Researcher: Here are the two sequences. The target is a HEAT repeat domain-containing protein, and this may be one domain of it: MVNIGEDRELLKELREITKNKEIWNVVINEVAAKLNENHSDDVKAKVLWLLGEMGLNHPLEVEKYVADIASYLHDDCSKLRERSVNALGRIGRADKHLIVPYLDKIMEMRKNNVEFVFIA
The starting binder is a 64-residue minibinder: SLEEMKDILYEILINFNIQLIIIYFMHDRGEIDKEELDRLEREILEKMDFYYEMIAEIDYIQAQ

Here is the predicted structure of the unmutated complex.
């Protein structure tokens, strides 16, 4: 069961972590664990965003959580699907080999969203 | 609202992130070489930087 007061406190904590890049390397495991806990879509969306940013800066530390992040590519919530794609894109920028297993699903999402315009 | 503006910027970034993934995939398959990958990546990233800077400004405003 999701508690609204607990959500507000978690979001505040996540925003503080977001601002304090210097601790990212030591808190990645704690942040990633929240994806497997019973939290609201808003909390999960912030976690996905933060993990993407953390993965861009610390790809080796986020590598073991890529599958958890990618599990949200199939989520019923469109916000979580979008944040999952964004997170994988950020991680892939740091190390493209981490996201190769999920390319087919990500390409499928292109067809289901906005017409893809290739950069000239 | 500032939250609504951020949601729009995130939506725009999805398409750029998908384009990045596509060129990484093309390079991995040998369809483009390293030089072409770097050129395309740079162009996509330059466009994405604009939107990330806007998100950062909104986050700064919201933190006041």
């Amino acid at each position: 069961m999701v508690n609204i007061g607990e959500d507000r406190e978690l979001l505040k904590e996540l925003r503080e972590i977001t601002k304090n890049k210097e601790i990212w390397n030591v808190v990645i495991n704690e942040v990633a664990a929240k994806l497997n806990e019973n939290h609201s879509d808003d909390v999960k969306a912030k976690v996905l965003w933060l993990l993407g940013e953390m993965g861009l800066n610390h790809p080796l530390e986020v590598e073991k959580y890529v599958a958890d992040i990618a599990s949200y590519l199939h989520d019923d919530c469109s916000k979580l699907r979008e944040r999952s794609v964004n997170a994988l894109g950020r991680i892939g920028r740091a190390d493209k080999h981490l996201i190769v297993p999920y390319l087919d699903k990500i390409m499928e999402m292109r067809k289901n969203n906005v017409e893809f315009v290739f950069i000239a | 609202s500032l939250e609504e503006m951020k949601d729009i910027l995130y939506e725009i970034l999805i398409n750029f992130n998908i384009q990045l993934i596509i060129i990484y995939f093309m390079h991995d398959r040998g369809e483009i070489d390293k030089e072409e990958l770097d050129r395309l990546e740079r162009e996509i990233l330059e466009k994405m930087d604009f939107y990330y800077e806007m998100i950062a400004e909104i986050d700064y405003i919201q933190a006041q």
Where does the binder sit?

Modeller: Mostly on the target's helices between Ser78 and Met109, and on the loop that follows, up to Val117. The site mixes a greasy strip (Val85, Ile99, Val100, Leu103, Ile106, Met107) with many basic residues, among them Arg83, Arg93, Lys96 and Arg110. Binder helix 1 supplies most of the contacts and helix 2 a few. All structures and binding effects here are computed, not measured; plausible as they are, they remain predictions.

Researcher: Start with Ile18 to Asp, in the middle of helix 1. Where does that mutant stand relative to the incumbent?

Modeller: Behind it, by prediction, so the starting design stays. Ile18 packs on the target's Val85, Arg110 and Phe116. The mutant has no reliable pose of its own, but a charged carboxylate probably pays too much to be buried beside Val85 and Phe116, even with Arg110 near.

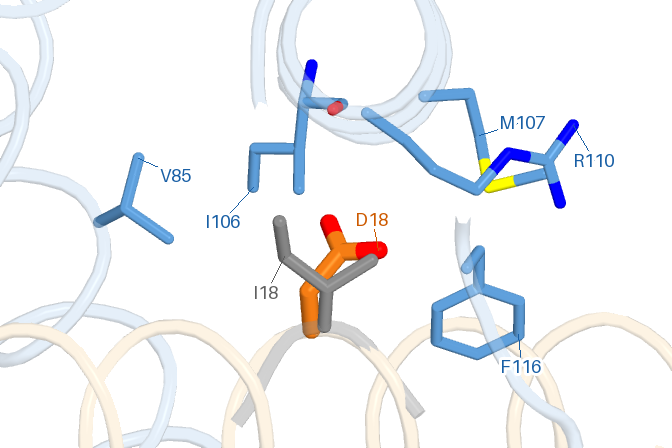
Binder mutation Ile18 to Asp, old side chain gray and new one orange, with target residues Val85, Ile106, Met107, Arg110 and Phe116 in blue. Here and below, any dashes link polar atoms that lie close in one sampled model; the text follows the consensus of the predictions, so the two can differ.

Researcher: Next, a triple mutant: Leu13 to Glu in helix 1, with Asp49 to Ile and Tyr52 to Arg in helix 2. What's the verdict?

Modeller: Unfavorable: weaker binding is predicted, and the incumbent stays. Tyr52 packs on the target's Trp49 and Arg90 and hydrogen-bonds to Arg90, while Leu13 and Asp49 make only marginal contact. Arginine at 52 may be repelled by Arg90, but the three mutations come together and the new pose is uncertain, so none can be singled out.

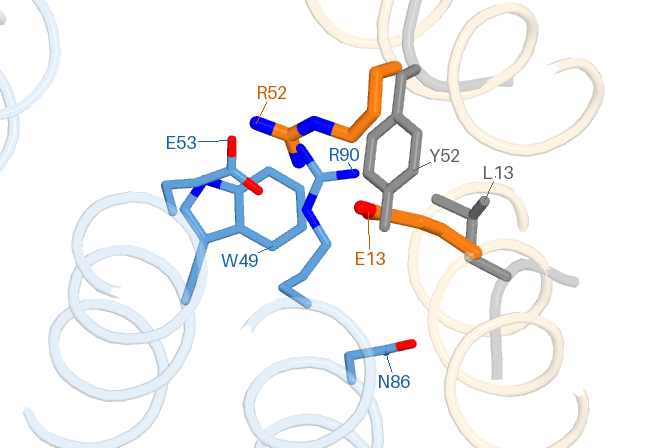
Binder mutations Tyr52 to Arg and Leu13 to Glu, with target residues Trp49, Glu53, Asn86 and Arg90.

Researcher: Is complex formation favoured or disfavoured by Ile55 to Val, in helix 2?

Modeller: Neither; the prediction is essentially unchanged, and the incumbent stays. Residue 55 has no lasting target contact before or after, and valine is just slightly smaller, which likely explains the small effect. Elsewhere, binder Phe25 gains Met107, Glu11 is no longer close to the like-charged Glu82, and Ile14 loses its backbone hydrogen bond to Asn86.

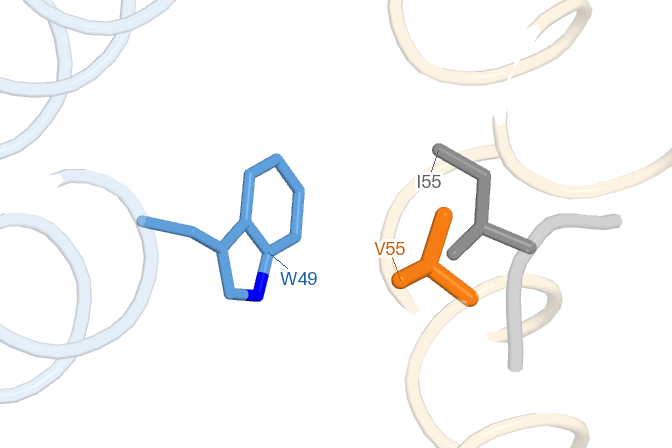
Binder mutation Ile55 to Val, with target residue Trp49.

Researcher: Now Phe25 to Ile, towards the end of helix 1. Ahead of the incumbent or behind?

Modeller: Behind, according to the model, so the incumbent stays. Phe25 packs on the target's Leu103. Isoleucine is also greasy, but it is smaller and has no aromatic ring, so it probably fills the space less well. The mutant's pose is too uncertain to show its replacement contacts.

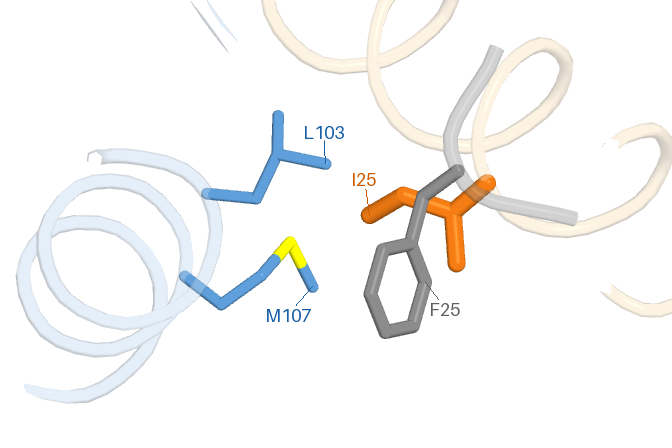
Binder mutation Phe25 to Ile, with target residues Leu103 and Met107.

Researcher: What's the verdict on Leu9 to Ile and Asn17 to Asp in helix 1, plus Leu45 to Glu in helix 2?

Modeller: Unfavorable: the mutant is expected to bind more weakly, and the incumbent stays. Asn17 hydrogen-bonds to the target's Asn86 and also packs on Gly89; Leu45 packs on Arg93; Leu9 has no lasting contact. Glutamate near Arg93 looks attractive on charge alone, yet the trio loses. The contacts can't say which mutation is responsible.

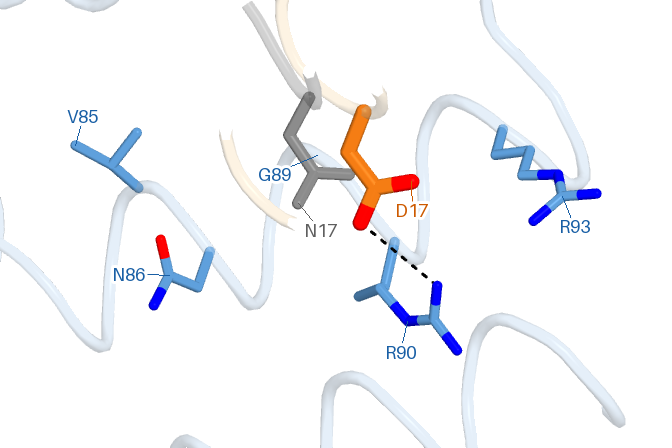
Binder mutation Asn17 to Asp, with target residues Val85, Asn86, Gly89, Arg90 and Arg93.

Researcher: And Tyr10 to Leu and Asn15 to His in helix 1, with Asp49 to Tyr in helix 2? Favoured or disfavoured?

Modeller: Disfavoured, in the prediction; the incumbent stays. Tyr10 packs on the target's Trp49 and Arg83, and its backbone hydrogen-bonds to Asn86. Asn15 and Asp49 sit at the margins, near Phe116 and Arg93. Leucine lacks tyrosine's aromatic ring, which may cost packing on Trp49, but the mutations aren't separated.

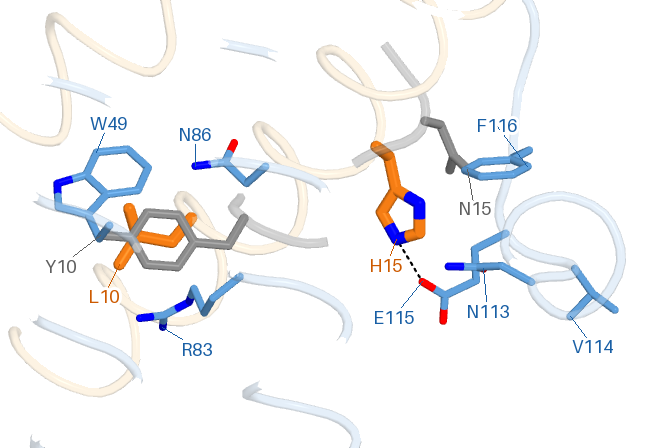
Binder mutations Asn15 to His and Tyr10 to Leu, with target residues Trp49, Arg83, Asn86, Asn113, Val114, Glu115 and Phe116.

Researcher: Glu53 to Gly, in helix 2: where does it stand?

Modeller: Ahead of the reference, by prediction, and it becomes the incumbent. Neither Glu53 nor Gly53 has a lasting target contact. The changes lie in helix 1: Ile14 now packs on the target's Lys111, and the Asn15 side chain hydrogen-bonds to that residue's backbone, while Ile22 loses Arg110. Why a distant glycine would bring this about, the contacts don't show.

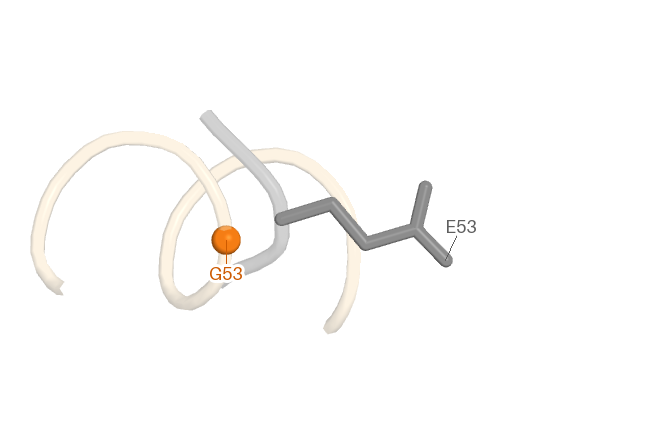
Binder mutation Glu53 to Gly, with no target residue close enough to be drawn.

Researcher: On that background, take Ile8 to Ala, Phe16 to Tyr and Phe25 to Leu, all in helix 1. The verdict?

Modeller: Strongly unfavorable: much weaker binding is predicted, and the Gly53 design stays. Phe25 now packs on the target's Lys96, Val100 and Leu103, whereas Ile8 and Phe16 have no lasting contact. Loss of the aromatic ring at 25 is a natural suspect, though this trio can't prove it.

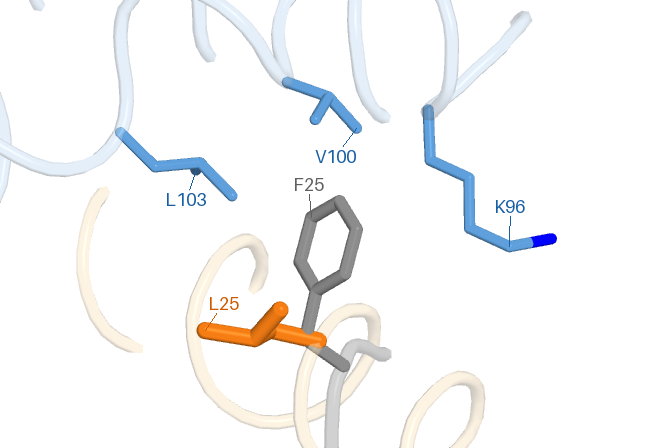
Binder mutation Phe25 to Leu, with target residues Lys96, Val100 and Leu103.

Researcher: Keep Ile8 to Ala and Phe16 to Tyr, leave Phe25 alone, and add Leu45 to Glu. Is the complex favoured?

Modeller: Disfavoured, the model suggests, and the incumbent stays. Glu45 does form a salt bridge with the target's Arg93, which Leu45 only packs on. Against that, Tyr10 loses its backbone hydrogen bond to Asn86, and Asn15 loses its bond to the Lys111 backbone. One new charge pair perhaps doesn't make up for those losses.

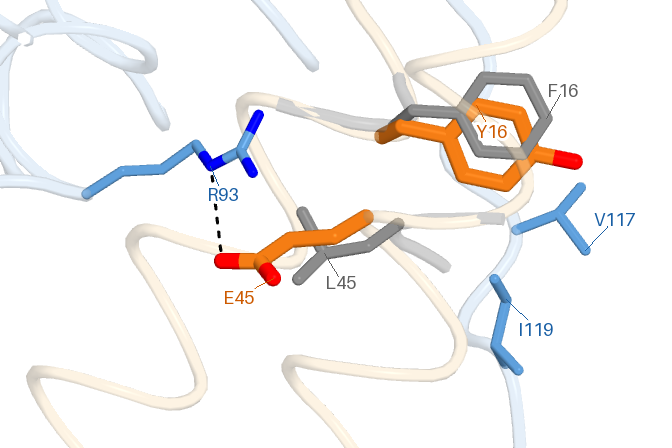
Binder mutations Leu45 to Glu and Phe16 to Tyr, with target residues Arg93, Val117 and Ile119.

Researcher: Then Leu13 to Ser and Gln19 to Ile in helix 1, with Leu40 to Tyr in helix 2. Ahead or behind?

Modeller: Far behind, by prediction; the incumbent stays. Gln19 packs on the target's Phe116 and Phe118, and its side chain hydrogen-bonds to the backbone of Val117. Isoleucine can't make that side-chain hydrogen bond, a plausible part of the loss. Leu13 and Leu40 make slight contacts, and their shares are unknown.

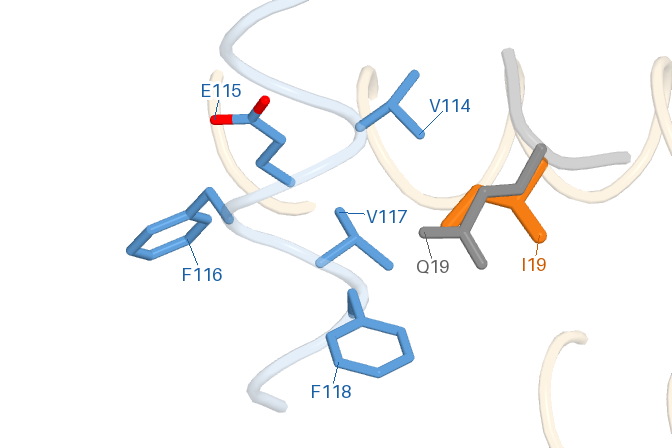
Binder mutation Gln19 to Ile, with target residues Val114, Glu115, Phe116, Val117 and Phe118.

Researcher: Three in helix 2: Leu40 to Met, Leu45 to Lys and Ile55 to Leu. What's the verdict?

Modeller: Unfavorable by a wide margin in the prediction, and the incumbent stays. Leu45 packs on the target's Arg93, Ile55 on Trp49, and Leu40 lies at the edge near Phe118 and Ile119. Lysine at 45 puts like charges together, which probably hurts, but the other two mutations may contribute.

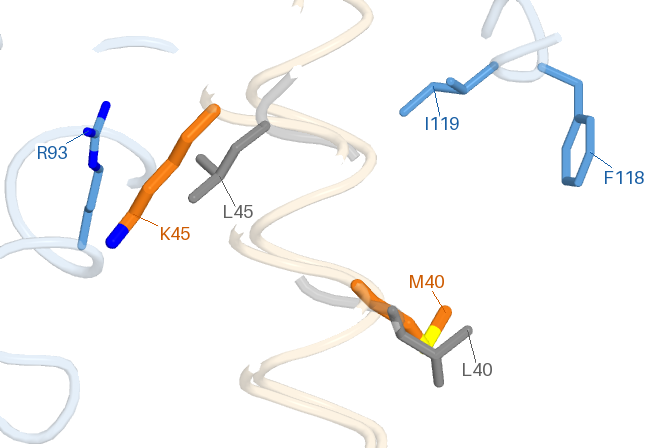
Binder mutations Leu45 to Lys and Leu40 to Met, with target residues Arg93, Phe118 and Ile119.

Researcher: Phe25 to Leu again, this time on its own. Is complex formation favoured?

Modeller: Strongly disfavoured, as predicted; the incumbent stays. With nothing else changed, the loss belongs to this mutation. Phe25 packs on the target's Lys96, Val100 and Leu103, and leucine, though hydrophobic, is smaller and not aromatic. As with isoleucine, greasiness alone seems not to be enough.

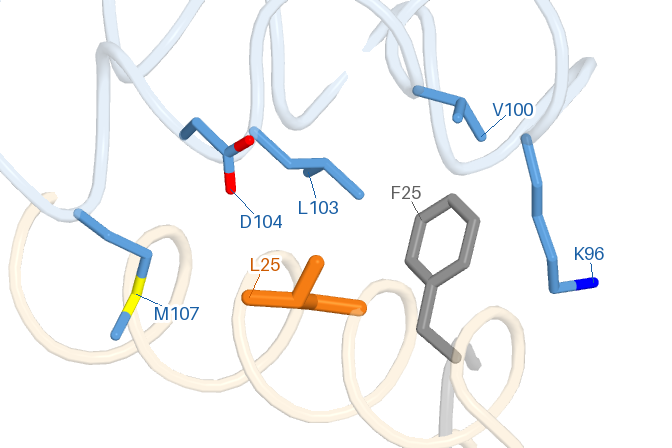
Binder mutation Phe25 to Leu, with target residues Lys96, Val100, Leu103, Asp104 and Met107.

Researcher: Phe16 to Tyr in helix 1, with Tyr52 to Arg and Met54 to Leu in helix 2. Where does this one stand?

Modeller: Far ahead of the reference in the prediction, and it becomes the incumbent. The binder shifts on the target. Arg52 hydrogen-bonds to Asn86, where Tyr52 packed on Arg90. Tyr10 leaves Trp49 and Arg83 for Ser78 and Lys79, and Asp7 hydrogen-bonds to Ser78. Residues 16 and 54 have no lasting contact. The new polar contacts may help, but credit can't be divided among the three.

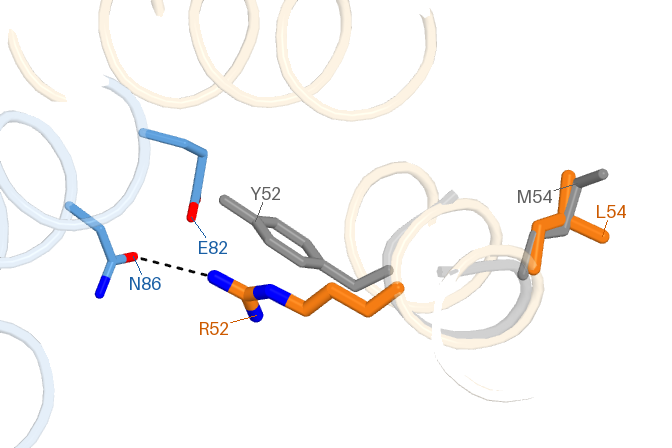
Binder mutations Tyr52 to Arg and Met54 to Leu, the old binder laid onto the new pose, with target residues Glu82 and Asn86.

Researcher: In this new pose, what's the verdict on Phe25 to Tyr?

Modeller: Unfavorable, and much weaker binding is predicted; the incumbent stays. Phe25 packs on the target's Lys96, Ile99, Val100 and Leu103. Tyrosine keeps the ring but adds a polar hydroxyl, which is probably unwelcome among those aliphatic side chains.

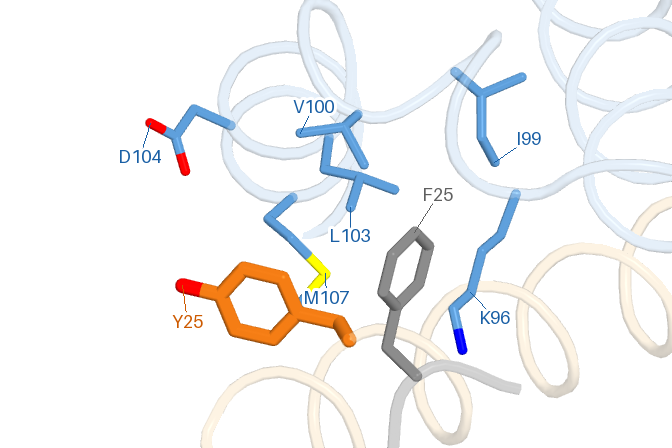
Binder mutation Phe25 to Tyr, with target residues Lys96, Ile99, Val100, Leu103, Asp104 and Met107.

Researcher: Tyr10 to Met and Tyr24 to Phe in helix 1, plus Ile44 to Leu in helix 2: favoured or disfavoured?

Modeller: Neither; predicted formation is about the same, and the incumbent stays. Met10 still packs on the target's Ser78, Lys79 and Glu82, and Phe24 keeps Arg93 while adding Gly92 and Lys96. Residue 44 touches nothing lastingly. Hydrogen bonds from Asn15 to Lys111 and Arg52 to Asn86 disappear, perhaps offsetting the added packing.

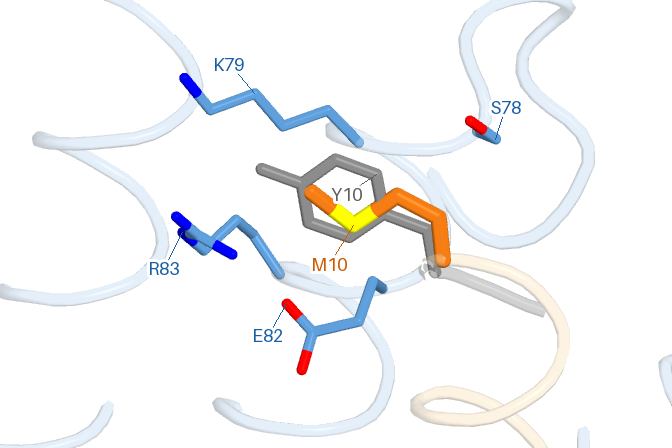
Binder mutation Tyr10 to Met, with target residues Ser78, Lys79, Glu82 and Arg83.

Researcher: Last, three in helix 1: Asp7 to Trp, Tyr24 to Phe and Asp28 to Gln. Ahead or behind?

Modeller: Level with the reference, by prediction, so the incumbent stays. Trp7 gives up the hydrogen bond to the target's Ser78 but packs on Ser78 and Arg81. Phe24 keeps Arg93, and Gln28 stays on Lys96 and gains a hydrogen bond. Arg52 loses Asn86. Gains and losses plausibly cancel.

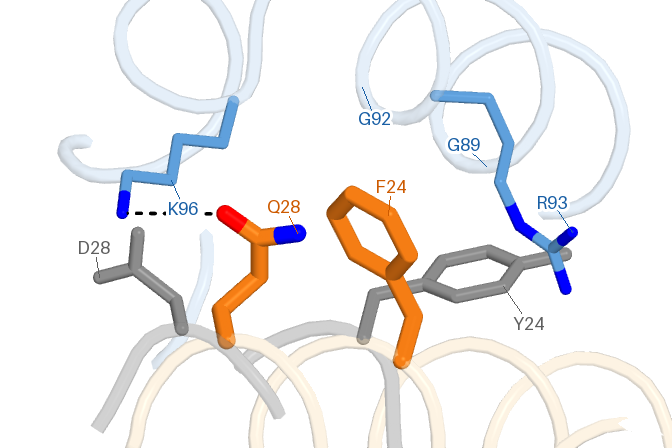
Binder mutations Tyr24 to Phe and Asp28 to Gln, with target residues Gly89, Gly92, Arg93 and Lys96.

Researcher: So which design finishes best?

Modeller: The one carrying Glu53 to Gly, Phe16 to Tyr, Tyr52 to Arg and Met54 to Leu, predicted to bind far better than the start: SLEEMKDILYEILINYNIQLIIIYFMHDRGEIDKEELDRLEREILEKMDFYRGLIAEIDYIQAQ

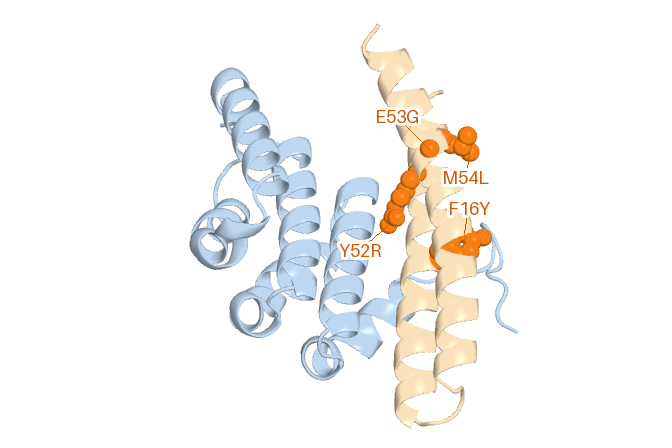
The whole final complex, target pale blue and binder pale orange, with side chains that differ from the start as orange spheres.

Researcher: What does this target want from a binder?

Modeller: The predictions favor a greasy helix 1 face with polar and acidic residues around it. Phe25 is the clearest requirement: isoleucine, leucine and tyrosine each lose there when tested alone, so keep a phenylalanine against Ile99, Val100 and Leu103. Position 18 wants an apolar side chain among Ile106, Met107 and Met109, and aspartate should be avoided. Ile14 and Ile21 also sit on hydrophobic target residues, though neither is tested.

Around that core, Glu11 and Glu41 pair with the target's Arg81 and Arg93, and Asn15 and Asn17 supply hydrogen bonds. Extra charge isn't automatically useful: Glu45 reaches Arg93 in a mutant that still loses, and Lys45 appears in one that fares far worse. Positions 10 and 24 look tolerant in the final pose, where Met10 and Phe24 appear in mutants that hold level. Arg52 depends on context, losing in one combination and winning in another, so its value remains unsettled.